User: What chemical problem does this site on a DUF503 domain-containing protein from Chloroflexota pose for a nanobody?

Reply: It mixes nonpolar side chains with charged ones across strands, a helix and loops. A binder has to cover the greasy patches while satisfying nearby charges and exposed backbone groups. All structures and outcomes here are computed, and none comes from a binding experiment.

User: The target sequence is: MNVAVCALKFRLPENHSLKGKRQIVHSITGRLQNRFHVTAAEVEGQGLWQVCTIGIACVSNCGEHARETIEHAVAFVVEGYPDIEVLGVRMEVIPVD

The starting nanobody, numbered sequentially along its chain, is: QVQLQESGGGLVQPGGSLRLSCAASGDISSILASGWYRQSPGKQRELVATIANDGYTLHVYSVKGRFTISRENAKNAWYLQMNSLKPEDTGVYYCHAGFEYRPPSWGQGTQVTVSS

The predicted pose of the binder on its target:
Amino acid sequence: MNVAVCALKFRLPENHSLKGKRQIVHSITGRLQNRFHVTAAEVEGQGLWQVCTIGIACVSNCGEHARETIEHAVAFVVEGYPDIEVLGVRMEVIPVD
Amino acid sequence: QVQLQESGGGLVQPGGSLRLSCAASGDISSILASGWYRQSPGKQRELVATIANDGYTLHVYSVKGRFTISRENAKNAWYLQMNSLKPEDTGVYYCHAGFEYRPPSWGQGTQVTVSS
């Protein structure tokens, strides 16, 4: 069993409230979960208005498929939310067992 | 403050190559992300590629395998190597420096035109 994990850090330059950030984060995580069947949540910066780190994880019996799923999910966010400013991407595939 | 200066744009035929350069000066130690965005007339500016301080790179799907971002820390510069250029790649390319707690710095933009 393999787990692919990713931390996607980004800035929301047009967002000016914590409520607005929560709505954007909810939209991103909900769409990731629905389209890619991944776990997604904000993992850092919950009190910040314009900076967000979203954690994304999925499991597979094939680490390559897990990594590809995460890469598609990241691309979906980056290309589907053109107003975000990407600050970092960290990705790892972890064998379990 | 961080000032960014692009170079390397131009006119090239489809299938050709260009290399963009971005030179950074000022408070460069505060840069969290170094990247390239592009904009065609009438469209929003879009990410092309970005490189984090630890060297992890992200390229959007439309350029993956054709473009390569790199960073040269000794010169406070980063580059976009653009191979197998297509007409769809035409636009103004901006270098980008991202910061955690303040607005980004942008270069002035360099025109890339892919046309026969």

What does A33S do in the binder's CDR1?

Reply: It comes out behind the starting design in the prediction. Serine keeps alanine's packing on target L87 and adds a hydrogen bond to the backbone of target V86, but binder H96 loses its bond to target E85. The new bond may not repay that loss and the cost of burying a hydroxyl.

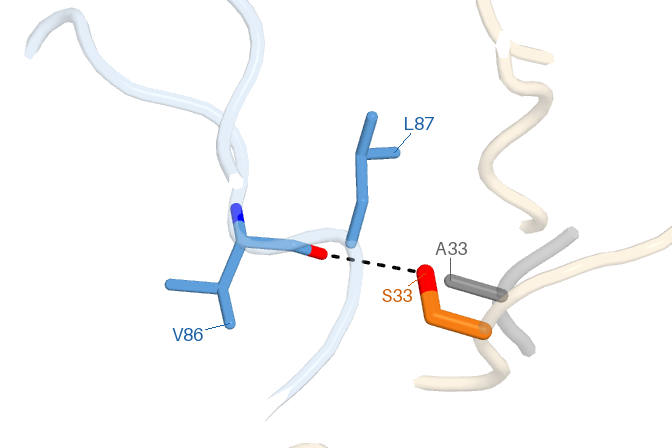
A33S beside target V86 and L87, with the old side chain gray, the new one orange and target residues blue. Here and below, any dashes link polar atoms that lie close in one sampled model; the discussion ignores those that don't recur across predictions.

User: And E100Y, in CDR3?

Reply: The prediction puts it level with the start. Glutamate packs against target K9, forms a salt bridge with it and makes a backbone hydrogen bond to target R11. Tyrosine lies against K9 and target V51 but gives up both polar links, apparently an even trade. The start remains the current lead.

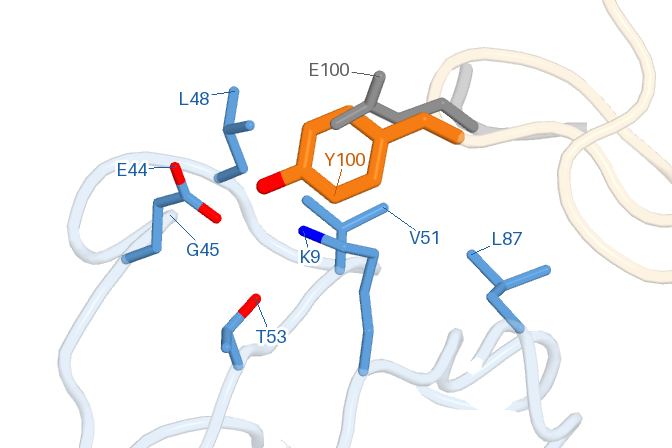
E100Y with target K9, E44, G45, L48, V51, T53 and L87.

User: What about R102A+P104G, also in CDR3?

Reply: This mutant comes out ahead in the prediction and becomes the current lead. Position 102 keeps its backbone bond to target R11, while 104 exchanges proline's packing on target E85 for a backbone hydrogen bond to it. Glycine offers flexibility and an amide hydrogen that proline lacks, and alanine removes a positive charge near R11. Either substitution could be responsible.

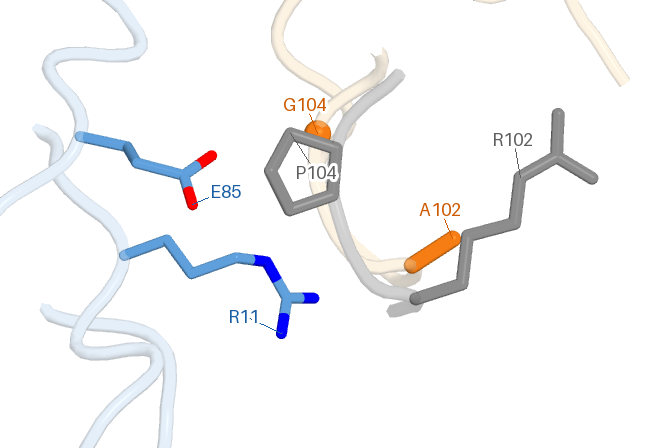
R102A+P104G with target R11 and E85.

User: What happens with E100Y on this background?

Reply: Here it comes out ahead in the prediction, and the current lead takes it on. The salt bridge to target K9 goes again, but the ring now rests on target K9, L48 and V51, and the backbone bond to target R11 survives. Binder Q44 also gains a hydrogen bond to target D83. The altered loop may let tyrosine settle without pulling the backbone away, so a substitution's value can depend on its neighbors.

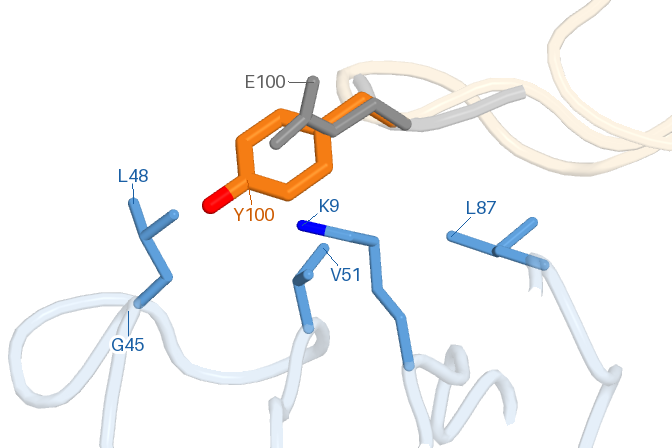
E100Y with target K9, G45, L48, V51 and L87.

User: How does L32R fare in CDR1?

Reply: In the prediction it falls behind the current lead. Leucine packs against target L87, whereas arginine loses that contact and brings a positive charge near target K9. Lost nonpolar contact and repulsion probably both count.

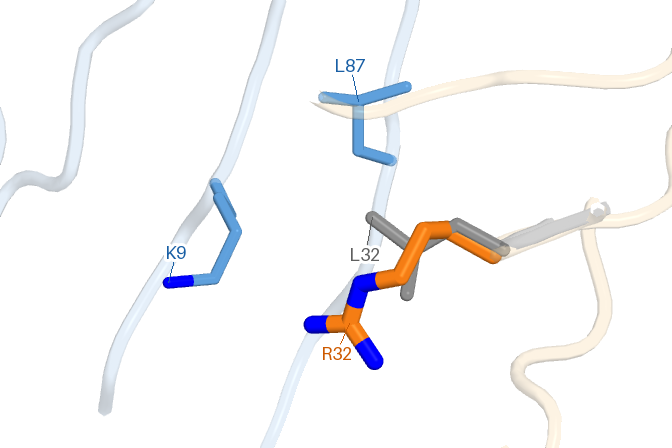
L32R with target K9 and L87.

User: And A102E in CDR3?

Reply: The predicted standing is unchanged, so alanine stays. Glutamate might be expected to pair with target R11, but it shows only the backbone hydrogen bond that alanine already makes.

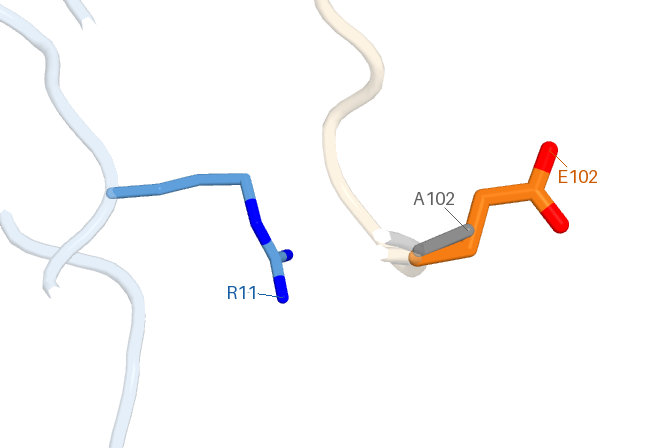
A102E with target R11.

User: What does G98M+P103I do to that loop?

Reply: It comes out far behind in the prediction. In the current lead, binder G98 only grazes target L87, and binder P103 only grazes target R11. The mutant has no reliably modelled binding position, so its contacts cannot be read. Glycine and proline may shape the loop despite touching so little, though the pair cannot show which matters.

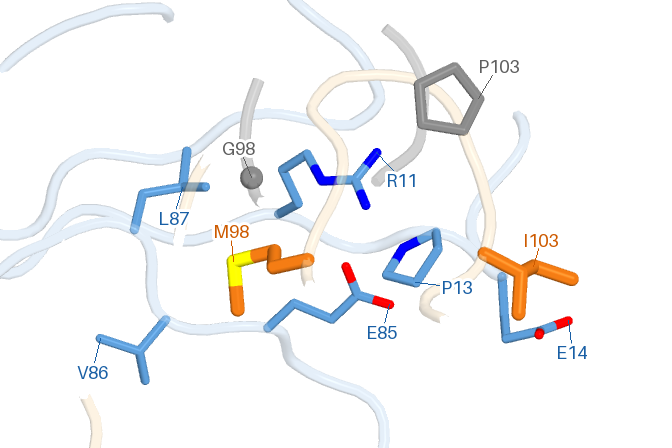
G98M+P103I with target R11, P13, E14, E85, V86 and L87.

User: How about A33P in CDR1?

Reply: Proline comes out behind alanine in the prediction. It still touches target L87, but neighboring binder L32 no longer does, and binder Q44 loses its bond to target D83. The rigid ring may shift CDR1 out of place.

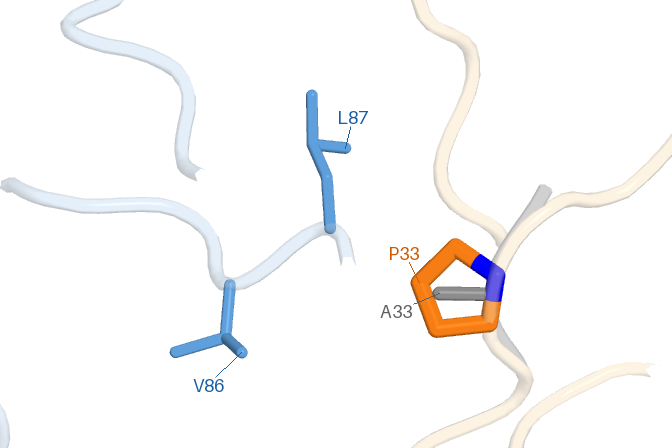
A33P with target V86 and L87.

User: What does L58Y do in CDR2?

Reply: The prediction places it ahead, making this mutant the current lead. Leucine touches target V74 and V89, and tyrosine keeps both while reaching target M91. Binder Y56 gains packing on target R90 and a hydrogen bond to the M91 backbone. The ring seems to span this nonpolar patch between helix and strand well, outweighing the loss of binder Q44's bond to target D83 and binder H96's packing on target E85.

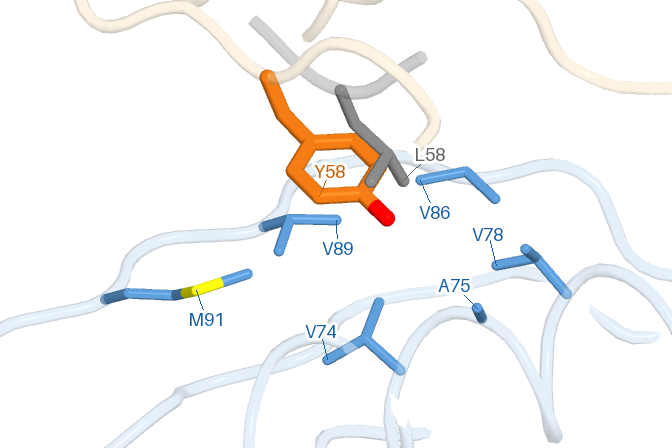
L58Y with target V74, A75, V78, V86, V89 and M91.

User: And Y58S?

Reply: Serine comes out behind in the prediction. Of tyrosine's target partners it keeps only V89, and binder Y100 loses its packing on target K9. Binder Y61 and K64 gain contact with target H72 and E71 respectively, but that apparently cannot make up for leaving the patch partly uncovered.

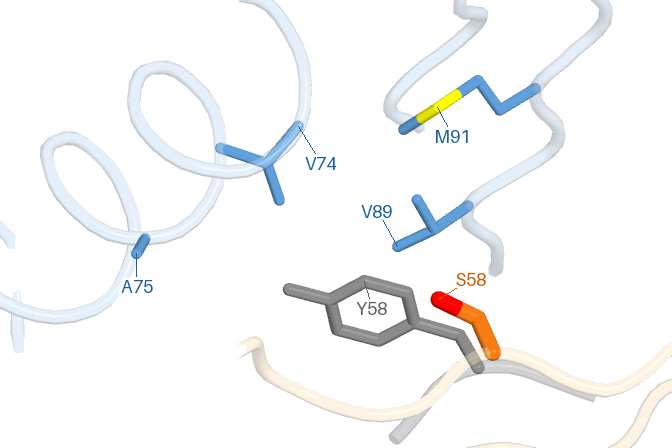
Y58S with target V74, A75, V89 and M91.

User: What about A102S in CDR3?

Reply: It ties with the current lead in the prediction and is not kept. Serine makes the same backbone bond to target R11 as alanine and glutamate, which suggests this position works through its main chain.

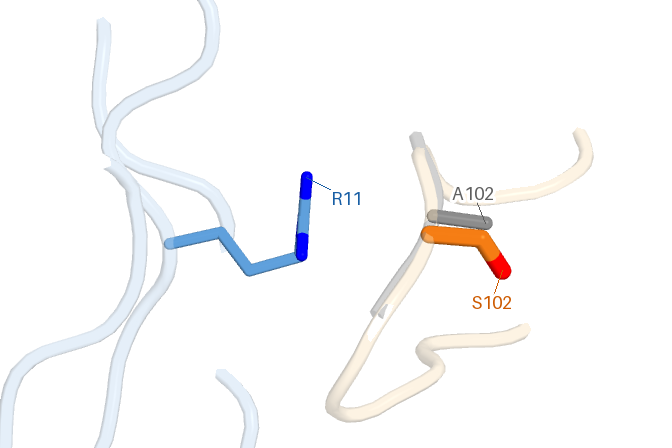
A102S with target R11.

User: How does A52S+Y100I, in CDR2 and CDR3, compare?

Reply: The two together come out about even in the prediction, leaving the current lead in place. Position 52 stays peripheral, brushing target L87 instead of R90. Isoleucine at 100 keeps target V51 and the backbone bond to R11 but loses K9 and L48. Binder Y56 and Y58 lose their links to target M91, while Y56 bonds to target R90, binder Q44 bonds to target D83 and binder Y61 touches target H72. These shifts may cancel, and neither substitution can be judged alone.

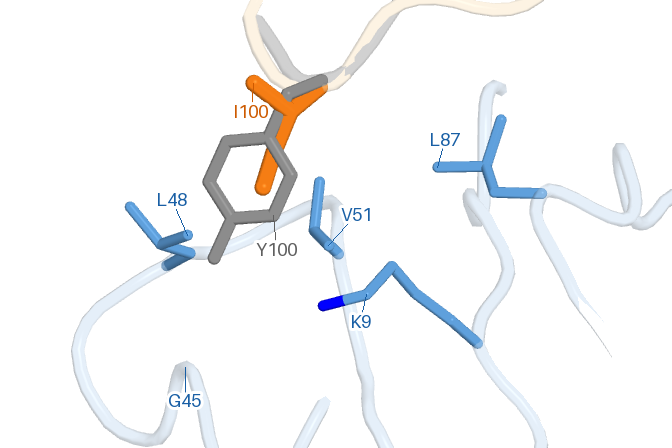
Y100I with target K9, G45, L48, V51 and L87.

User: What about Y58I in CDR2?

Reply: The prediction leaves it far behind. Isoleucine retains target V89 but loses V74 and M91, and binder L47 comes off target V86. Binder V60 and Y61 gain contacts with target E79, and binder H96 with target E85. Branching next to the backbone may fit poorly here, but the contacts do not explain why the drop exceeds serine's.

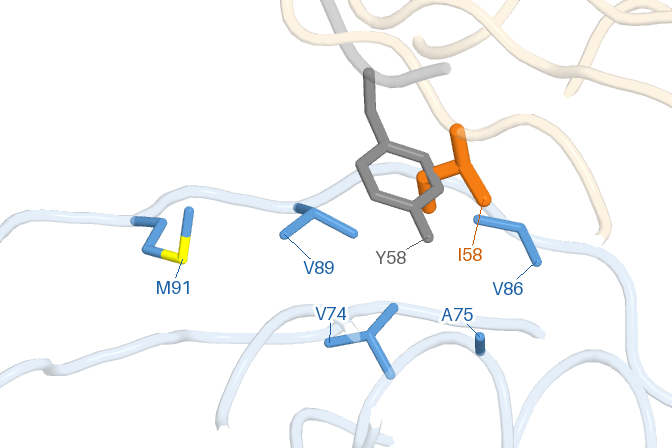
Y58I with target V74, A75, V86, V89 and M91.

User: And T50Q+Y56F, in the framework and CDR2?

Reply: This pair comes out behind in the prediction. Threonine hardly meets target V86, whereas glutamine packs on target V86 and L87 and bonds to the backbone of V86 and G88. Phenylalanine stays against target R90 but, lacking a hydroxyl, loses the bond to the target M91 backbone. Binder Y58 loses M91 too. Those losses or the cost of burying glutamine could explain it, and the two substitutions are not separated.

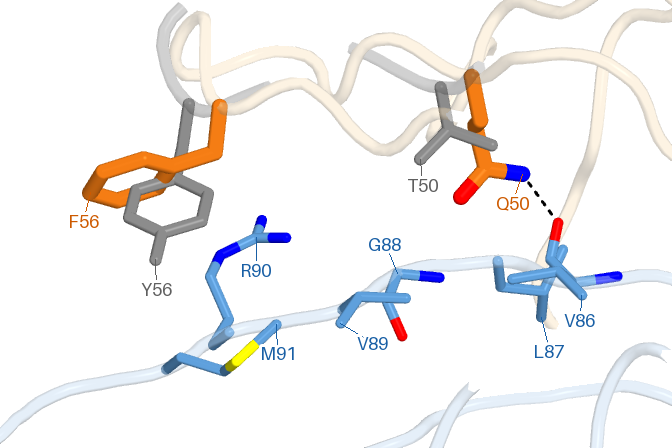
T50Q+Y56F with target V86, L87, G88, V89, R90 and M91.

User: What does L32V+Y58G do, across CDR1 and CDR2?

Reply: It lands far behind the current lead in the prediction. Valine preserves leucine's contact with target L87, while glycine has no lasting contact where tyrosine covered target V74, V89 and M91. Binder Y61 picks up target H72. The missing ring is the likelier cause, given the other results at 58, though valine may contribute.

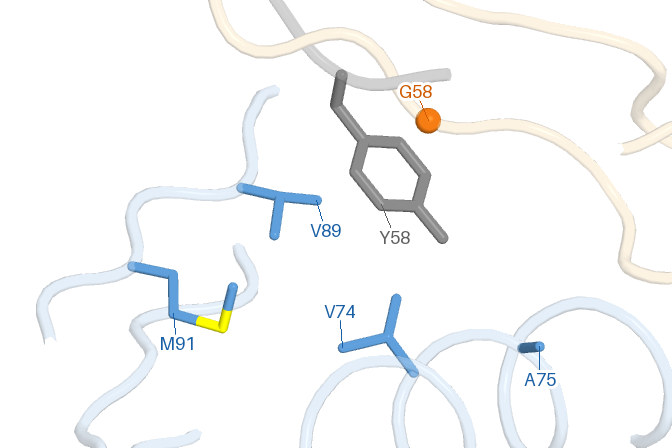
Y58G with target V74, A75, V89 and M91.

User: And Y58W?

Reply: Tryptophan comes out behind tyrosine in the prediction. It packs on target V74 and V89 but misses M91 despite being larger. Shape seems to matter here more than sheer bulk.

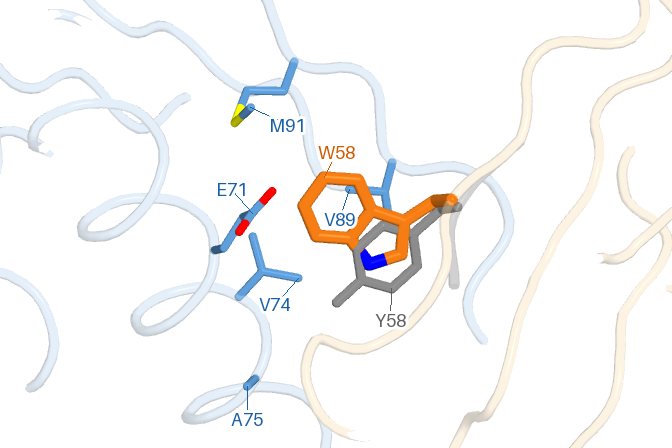
Y58W with target E71, V74, A75, V89 and M91.

User: How does Y100W fare in CDR3?

Reply: It draws level in the prediction, so tyrosine stays. Tryptophan keeps the packing on target K9, L48 and V51 and the backbone bond to R11, and adds target E44, G45, C52 and L87. The contacts do not explain why this wider coverage brings no gain.

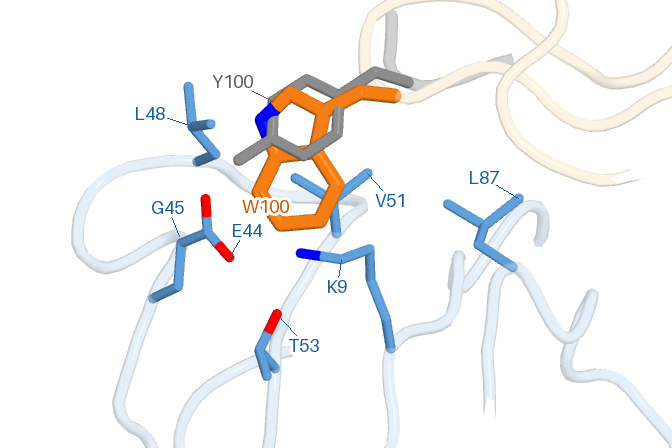
Y100W with target K9, E44, G45, L48, V51, T53 and L87.

User: Which design is best overall?

Reply: The one carrying L58Y+E100Y+R102A+P104G, which comes out far ahead of the start in the prediction and has a confidently modelled interface.

Its sequence is: QVQLQESGGGLVQPGGSLRLSCAASGDISSILASGWYRQSPGKQRELVATIANDGYTYHVYSVKGRFTISRENAKNAWYLQMNSLKPEDTGVYYCHAGFYYAPGSWGQGTQVTVSS

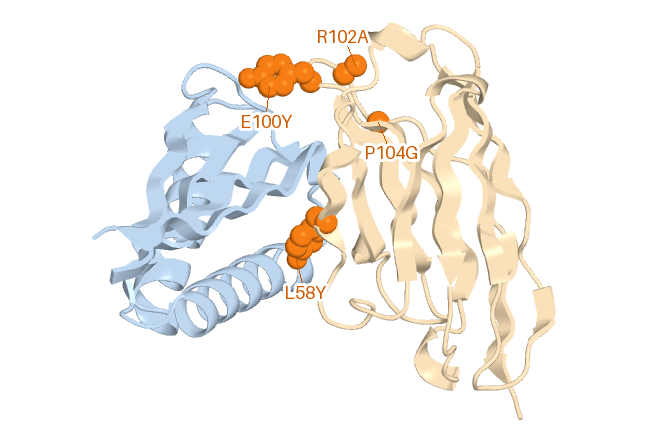
The whole final complex, with the target pale blue, the binder pale orange and side chains that differ from the start as orange spheres.

User: What does this target want from a binder?

Reply: The predictions favor well-fitted nonpolar cover alongside backbone hydrogen bonds. Binder position 58 is especially selective, with tyrosine spanning target V74, V89 and M91 and faring better than leucine, isoleucine, serine or tryptophan. Beside it, binder Y56 lies on target R90 and bonds to the M91 backbone.

At binder position 100, tyrosine or tryptophan suits target K9, L48 and V51, with tyrosine's advantage over glutamate appearing only once A102 and G104 are present. Those two bond through their backbones to target R11 and E85 respectively, and 102 accepts serine or glutamate equally well. Against target L87, the predictions favor leucine at binder 32 and alanine at 33.

The modelled interface also uses binder Y37 and L47 at target V86, binder H96 and W106 at target E85, and salt bridges from binder D54 to target R90 and binder K64 to target E71, though no mutant tests these.

The predictions argue against a positive charge at binder 32 near target K9, serine or proline at 33, T50Q combined with Y56F, and replacing G98 and P103 together with bulkier residues. Extra contacts alone do not reliably improve predicted binding.